The target is a Lar family restriction alleviation protein from the Burkholderia cepacia complex: MTSKLPACPFCGFVDCTVSRGLISKWSFVYCPGCLAEGPACNTEDEAIAAWARRAPTQQPSGDVTEQPSLTNPLTPYGMLVRALRIVAQTSLHDMSQALLLSPAKLSEMEFGREPVTSEIVREVGTYFESLGIHNMRPALQYAVDAARAQGGEQK

And here is our starting design, a minibinder of 68 residues: SFFYRFLDENLTARDVREILREEIAKREAMGEPEAVEFRRALQGVTSNREIADVLAEFTIWMLRRANQ

Predicted starting complex, target first:
Amino acid sequence: MTSKLPACPFCGFVDCTVSRGLISKWSFVYCPGCLAEGPACNTEDEAIAAWARRAPTQQPSGDVTEQPSLTNPLTPYGMLVRALRIVAQTSLHDMSQALLLSPAKLSEMEFGREPVTSEIVREVGTYFESLGIHNMRPALQYAVDAARAQGGEQK
Amino acid sequence: SFFYRFLDENLTARDVREILREEIAKREAMGEPEAVEFRRALQGVTSNREIADVLAEFTIWMLRRANQ
């Protein structure tokens, strides 16, 4: 209940979140009010401290280093997004252009190697709404939350 | 499992509907009473967008039960 996160130094949003990938293990603060991101750090405490000092925006630089494999299953979020793209007759490329995110970043989110923030869920839900598929934000958010709970309990 | 079915990038909307139907039928056979409502909802769909509605609601339902 007690929050240690300061307000966003750029826009003053009071409900910023610390994002952390279950697989990537990088931590950073994300502001859904202005889309600012703090520096990626190895620990949550470091990410919060860097956020409190300044608000530089830096996305992790990522070369493709892992080969896709059948042992690397989709998260519940990733499964849902892929199925929705198929049903909406859209592509990863079109989605990447609409969201202003690289196809690689979207794919990494689907495999759980990149964090999925509430702002991403809102943007993805809005994208599918523009295609006539309504009310997907609750399902997408639930899928993100459920993956965190299952990953913490599963071996 | 159900989530694993979507690793295939060459699926069609028909494939998604069939995967849903199979999983719903499995849950109904296991005695899950809500599966009957999902089967009826899926039987009535006529568009890809309606498939998406059933998919999303079914996914929430499955995840909610897995968290029990």

Let me walk you around the site. The target offers a largely hydrophobic helical stretch from P76 to V87, and a second patch running from the loop at I133 to A146. The binder lays helix 1, the following loop and the start of helix 2 against the first stretch, while its helix 4 spans both. Among the polar contacts is a salt bridge from binder E9 to target R82.

Nothing here has been assayed; the structures and all effects on binding are a model's predictions. Each variant is built on the best design so far, which I'll call the template, and is compared with it.

We begin with F3Y, in helix 1 of the binder, where the phenylalanine rests on target P76 and M79. Against the starting design, the prediction reads: better. The tyrosine keeps both partners, while the binder shifts, its R49 losing contact with target G132 and its L55 with target L84. A hydroxyl may suit a ring that is partly exposed to water, but no new hydrogen bond appears to explain the gain. Y3 goes into the template.

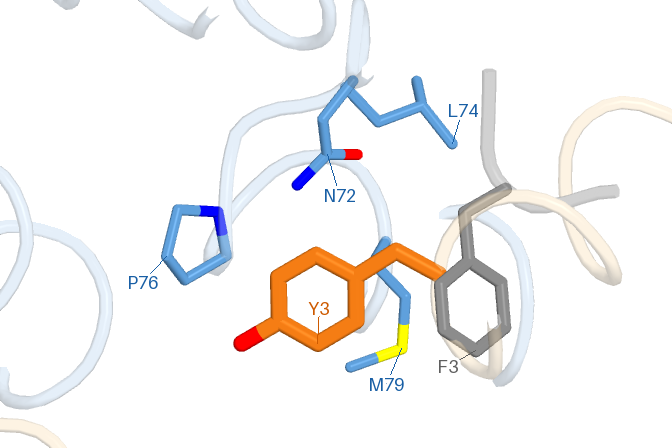
F3Y, with the old side chain in gray, the new one in orange, and target N72, L74, P76 and M79 in blue. Each close-up shows one of several predicted models, with close polar atoms joined by dashes; a bond that most other predictions lack is treated as absent in the text.

Next is I60V, in helix 4, where the isoleucine lies against target A139 and Y142. If I had to sum up the prediction in a word, it'd be better. Valine reaches the same two residues with one carbon fewer, and the pose adjusts. Perhaps the helix settles more comfortably without isoleucine's particular shape, though the contacts don't show why. We carry V60 forward.

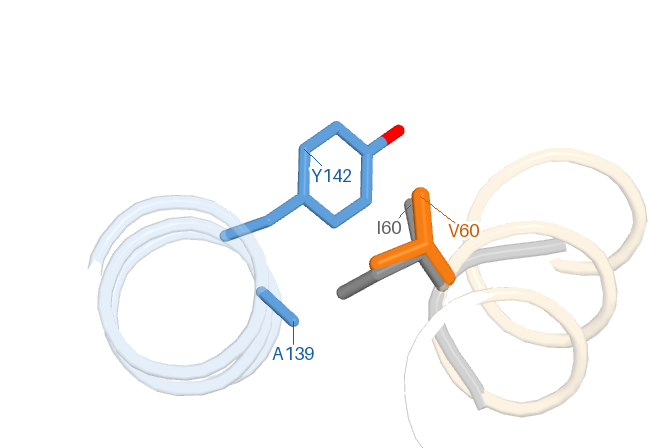
I60V beside target A139 and Y142, with the old binder laid onto the new pose.

Now L11A, in the binder loop after helix 1, where the leucine leans on target I86. Here, predicted binding suffers. Alanine still touches I86, but the binder moves and its L7 comes away from target F111. My reading is that the larger side chain covers I86 more fully and helps hold the loop in position. We keep L11.

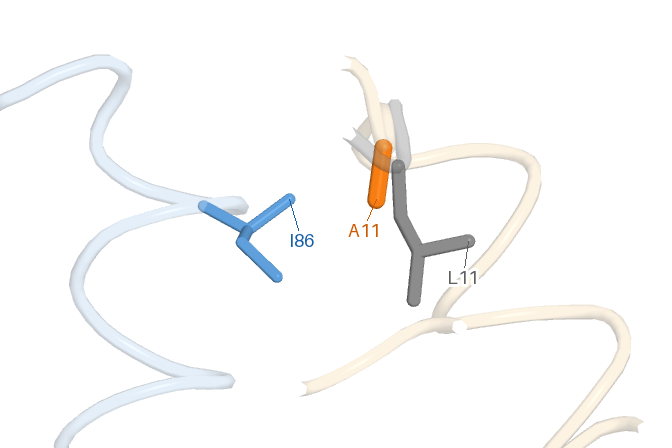
L11A and target I86, with the old binder superimposed on the new pose.

R27M replaces an arginine in helix 2 that has no lasting contact with the target. Set beside the template, it is computed to be equivalent. Methionine finds no partner either. Elsewhere, binder Y4 gains a hydrogen bond to the backbone of target T71 and binder L7 meets target P73, while binder R49 leaves target H134. So contacts can rearrange without changing the ranking, and the template stays as it is.

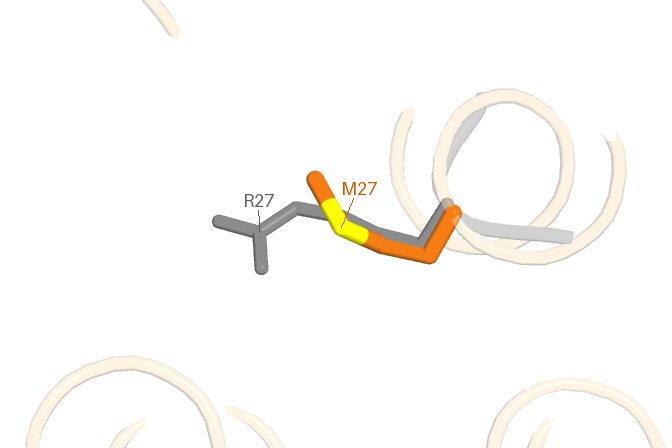
R27M, with the old binder laid onto the new pose and no target residue near enough to draw.

The next variant combines A13M, E23H and A66I. Binder A13, in helix 2, only grazes target I86 and V87; E23 in the same helix and A66 in helix 4 have no steady partners. My one word for this prediction would be worse. M13 still just brushes the same pair, H23 stays off the target, and I66 makes a glancing contact with target Q150. Binder L55 regains target L84, too. The added hydrophobic bulk seems to find little to bury itself against, but we can't assign the loss to any one mutation. None is kept.

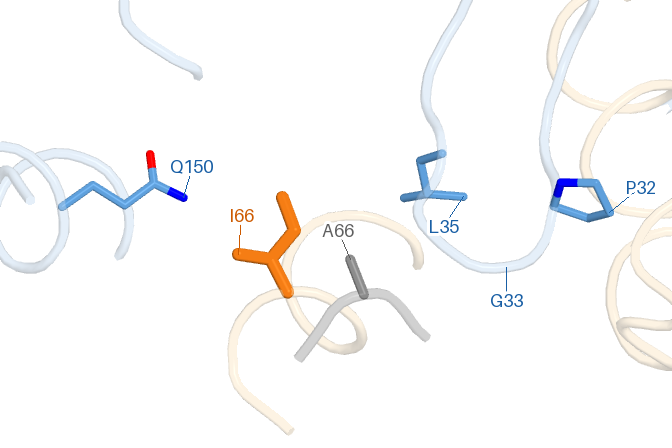
A66I with target P32, G33, L35 and Q150.

Take A13P, a single mutation of that same alanine on the fringe of target I86 and V87. As for modelled binding, it improves. Proline sits properly against both and reaches target Q89, and binder L55 again picks up target L84. Proline is often comfortable at the start of a helix, so I suspect it steadies the backbone while presenting a compact hydrophobic ring to the target. P13 joins the template.

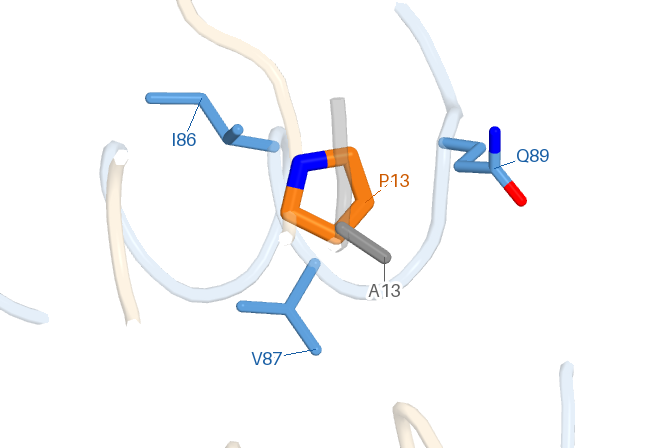
A13P beside target I86, V87 and Q89.

Now consider R27Y, R49Q and I51L together. Binder R27 is off the interface. In the current template, R49 of helix 4 hydrogen-bonds to the backbone of target G132 and touches H134, while binder I51 rests on target V87. The computed verdict against the template: better.

Y27 makes no steady contact, and L51 stays on V87. Q49 lies along target I133 and H134 and hydrogen-bonds to the H134 backbone, and binder A52 gains target M136. A closer fit of glutamine to that target loop is a tempting explanation, but no variant isolates it. All three mutations go forward together.

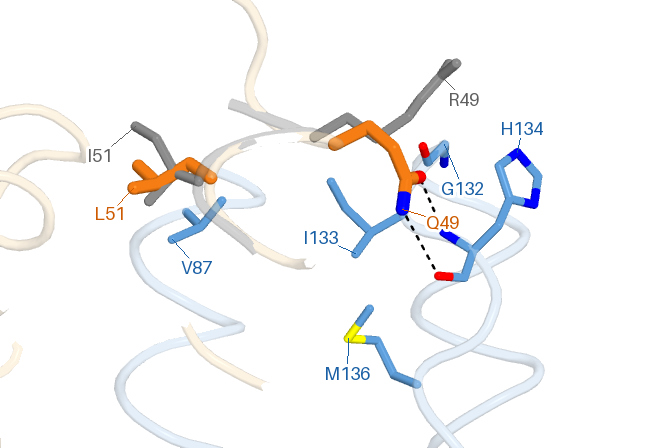
R49Q and I51L with target V87, G132, I133, H134 and M136, the old binder overlaid on the new pose.

With L7I we return to the binder loop. The leucine touches target P73, L74 and F111, and its backbone hydrogen-bonds to target R82. In a word, the prediction is neutral. Isoleucine holds on to L74 and the backbone bond but gives up P73 and F111, which suggests those two contacts are dispensable in this setting. The template retains L7.

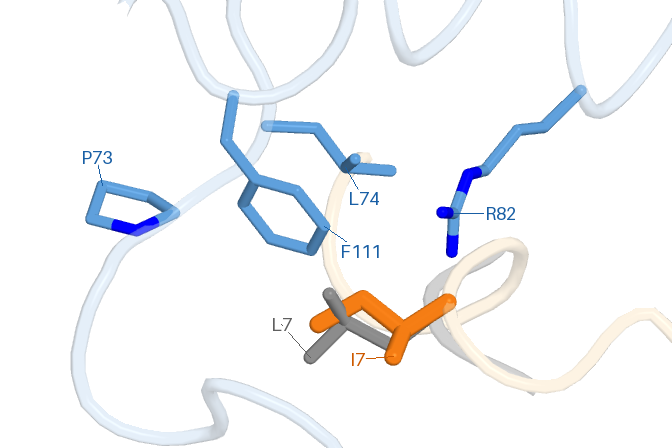
L7I among target P73, L74, R82 and F111.

Then we have F6W, D8N and L51K. Binder F6 sits on target M79 and A83, binder D8 has no regular partner, and binder L51 covers target V87. With this combination, binding is expected to suffer. W6 has no stable contact with the target, N8 only skims target R82, and K51 still reaches V87. More of helix 1 lets go as well: binder F2 loses target M79, and binder Y3 loses target T75 and P76. Tryptophan may be too large for its slot, and lysine brings a charge to a hydrophobic spot, but these effects can't be separated. We leave all three behind.

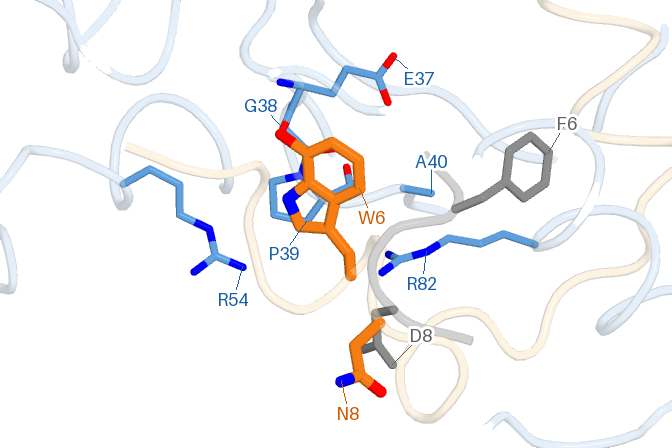
F6W and D8N with target E37, G38, P39, A40, R54 and R82, the old binder laid onto the new pose.

L63V shortens a helix 4 leucine that spans target P76, Y142, A143 and A146. Relative to the template, the model's answer is: equivalent. Valine keeps only P76 and Y142, and binder Y3 slips off target T75. You might expect a penalty, so perhaps the retained partners are the ones that matter most. L63 stays.

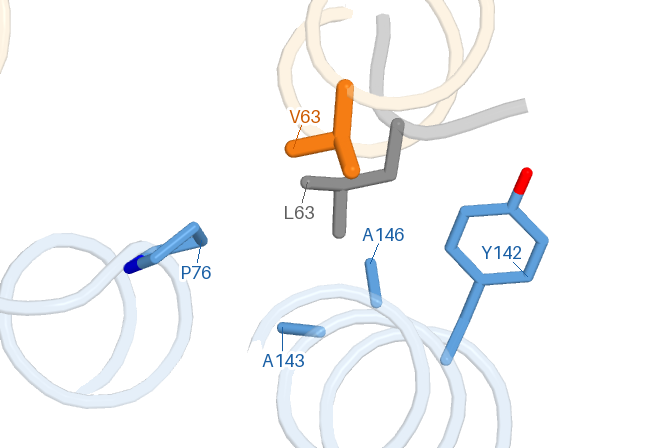
L63V facing target P76, Y142, A143 and A146.

R14E reverses a charge in helix 2, at a position with no settled target contact. Summed up in a word, its predicted effect is neutral. The pose moves, but glutamate is no more engaged than arginine, which is probably why the sign of the charge matters so little. The template is unchanged.

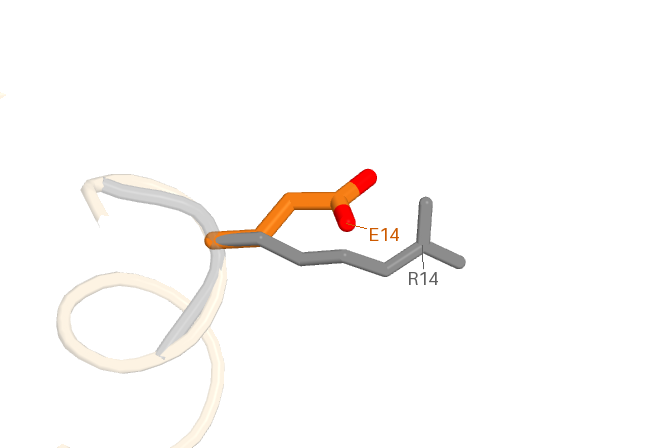
R14E, with the old binder superimposed on the new pose and no target residue within drawing range.

V60M revisits the binder valine on target A139 and Y142. On this one, computed binding is essentially unaffected. Methionine meets the same two residues. Notice what that tells us: a longer side chain does about as well as valine, so smallness alone can't explain valine's advantage over isoleucine. Methionine's flexibility may let it adapt. We stay with V60.

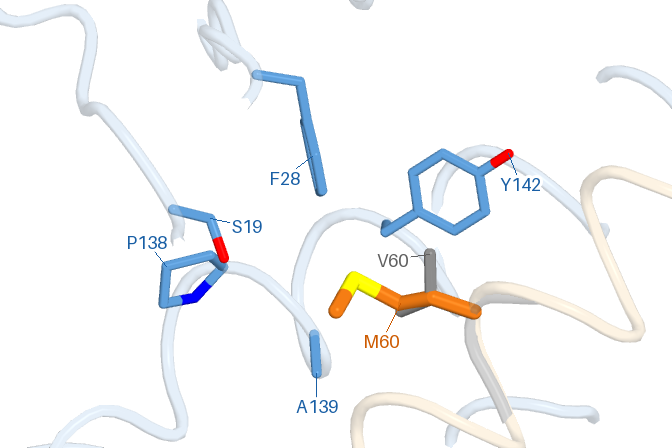
V60M near target P138, A139 and Y142, with the old binder overlaid on the new pose.

R5Y changes a helix 1 arginine that has no consistent contact with the target. Compared with the template, the prediction comes back equivalent. The tyrosine doesn't engage either, although in the shifted pose binder Y3 gains target L74, and binder F6 gains target I86 and a backbone hydrogen bond to target R82. A longer list of contacts apparently needn't mean a better design. R5 remains.

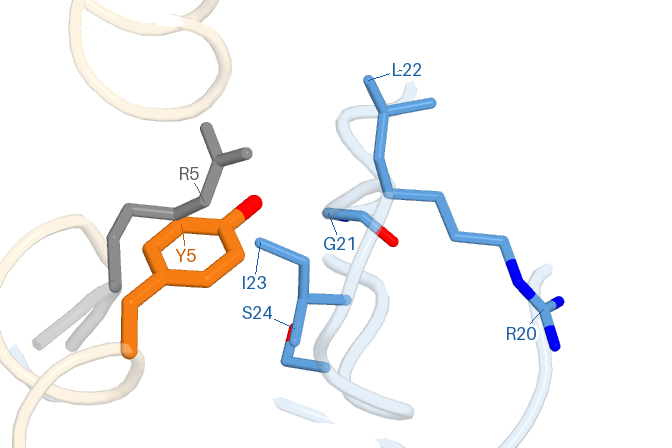
R5Y with target R20, G21, L22, I23 and S24.

Over in helix 4, we combine T59F, V60I and A66R. Binder T59 touches target M79, binder V60 sits on target A139 and Y142, and binder A66 is clear of the target. If the prediction gets one word, it's worse. F59 spreads across target P76, M79 and L80, I60 keeps valine's partners, and R66 finds none. Meanwhile binder Y3 loses target T75 and P76, and binder L63 loses target A146. The new ring may compete with Y3 for room, but this variant also restores the isoleucine that ranked below valine earlier, so the cause stays open. Nothing is carried over.

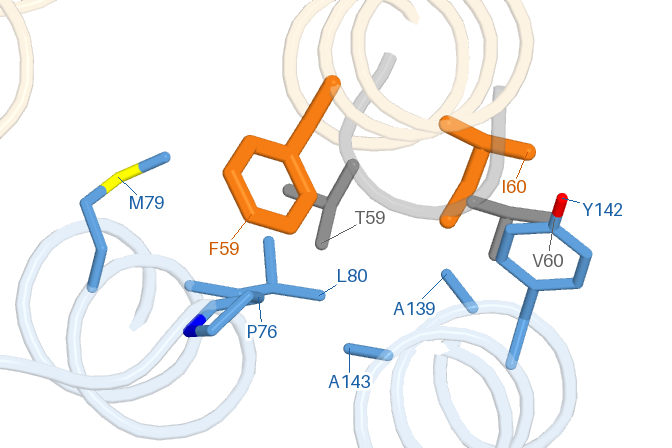
T59F and V60I with target P76, M79, L80, A139, Y142 and A143.

N48E alters a helix 4 asparagine that lies against target V87 and hydrogen-bonds to its backbone. As far as predicted binding goes, little changes. Glutamate gives up both interactions and forms a hydrogen bond with target Q89. One polar contact plausibly compensates for the other. The template keeps N48.

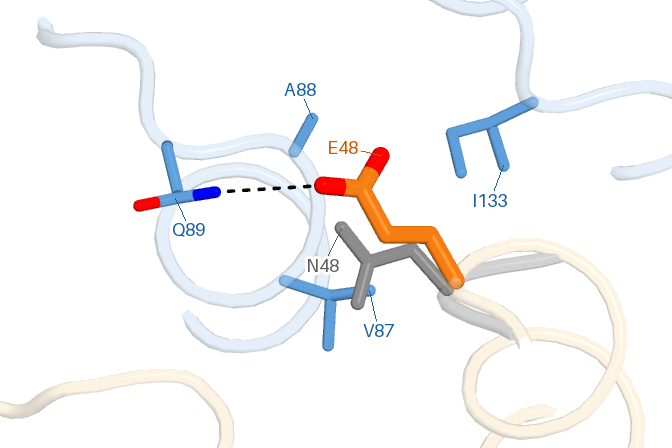
N48E with target V87, A88, Q89 and I133, the old binder laid onto the new pose.

K26R swaps one positive residue for another in helix 2, where the lysine has no persistent target partner. Against the template, the computed result: equivalent. Arginine has no partner either, as seems reasonable for a conservative change outside the interface. We keep K26.

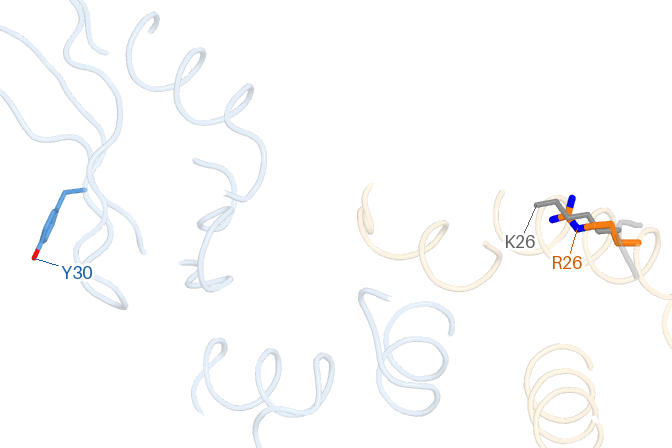
K26R and target Y30.

Now A52I, at a helix 4 alanine that nestles against target I133 and M136. My word for the modelled outcome is worse. Isoleucine keeps M136 but trades I133 for target A83 and L84. The binder shifts, its P13 losing target V87 and Q89 and its Y3 losing target T75. I infer that alanine allows a close approach, and that a branched side chain here pushes other parts of the binder out of place. A52 stays.

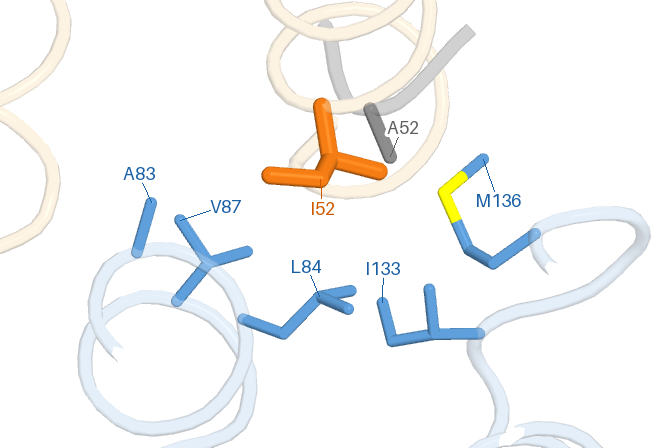
A52I among target A83, L84, V87, I133 and M136.

R64K changes a helix 4 arginine that lies on target Y142. On the matter of this mutation, binding is predicted to be about the same. Lysine rests on Y142 as well, presumably because either residue can lay its long side chain against the ring. The template holds on to R64.

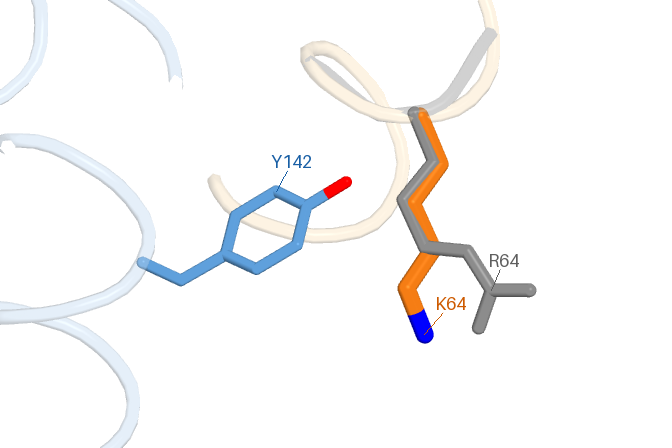
R64K and target Y142, with the old binder superimposed on the new pose.

That leaves us with the best design of the series, which carries F3Y, A13P, R27Y, R49Q, I51L and I60V. Its interface is modelled with confidence, and the predictions rank it far above the start.

Here is its sequence: SFYYRFLDENLTPRDVREILREEIAKYEAMGEPEAVEFRRALQGVTSNQELADVLAEFTVWMLRRANQ

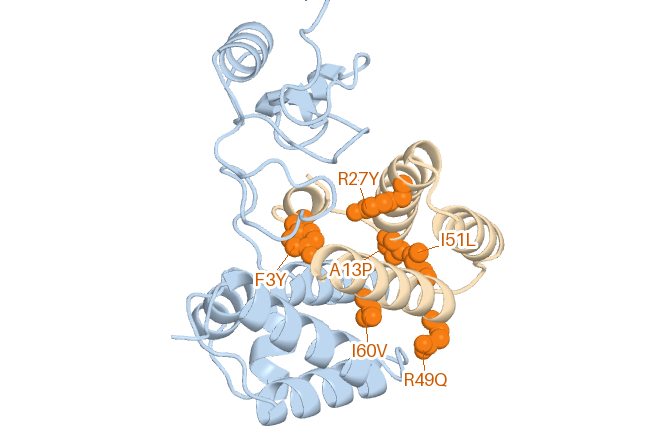
The whole final complex, with the target in pale blue, the binder in pale orange, and side chains that differ from the start as orange spheres.

So what does this target want from a binder? Around target P76, M79 and A83, the predictions favor an aromatic face on binder helix 1: F2, Y3 and F6, with tyrosine preferred to phenylalanine at position 3. Around target I86 and V87, they favor leucine over alanine at binder position 11 and proline at 13, alongside V16 and L51. Binder E9 forms salt bridges with target R82 and R85, though it also sits near the like charge of target E110 and is never varied.

Along binder helix 4, the favored design has a small alanine at 52 against target I133 and M136, and valine at 60 against target A139 and Y142, where methionine does about as well. Binder L55 and A56, both untested, fill out this hydrophobic face, and Q49 bonds to the target backbone, though its individual worth is unknown. Binder positions 7, 48, 63 and 64 tolerate the related side chains tried, and single mutations off the interface make little predicted difference.

The predictions argue against trimming binder L11 and against isoleucine at 52 or 60. More tentatively, since these appear only in combinations, they discourage tryptophan at 6, lysine at 51 and phenylalanine at 59. What they seem to favor throughout is side chains that fit their own patch while letting the rest of the binder stay seated.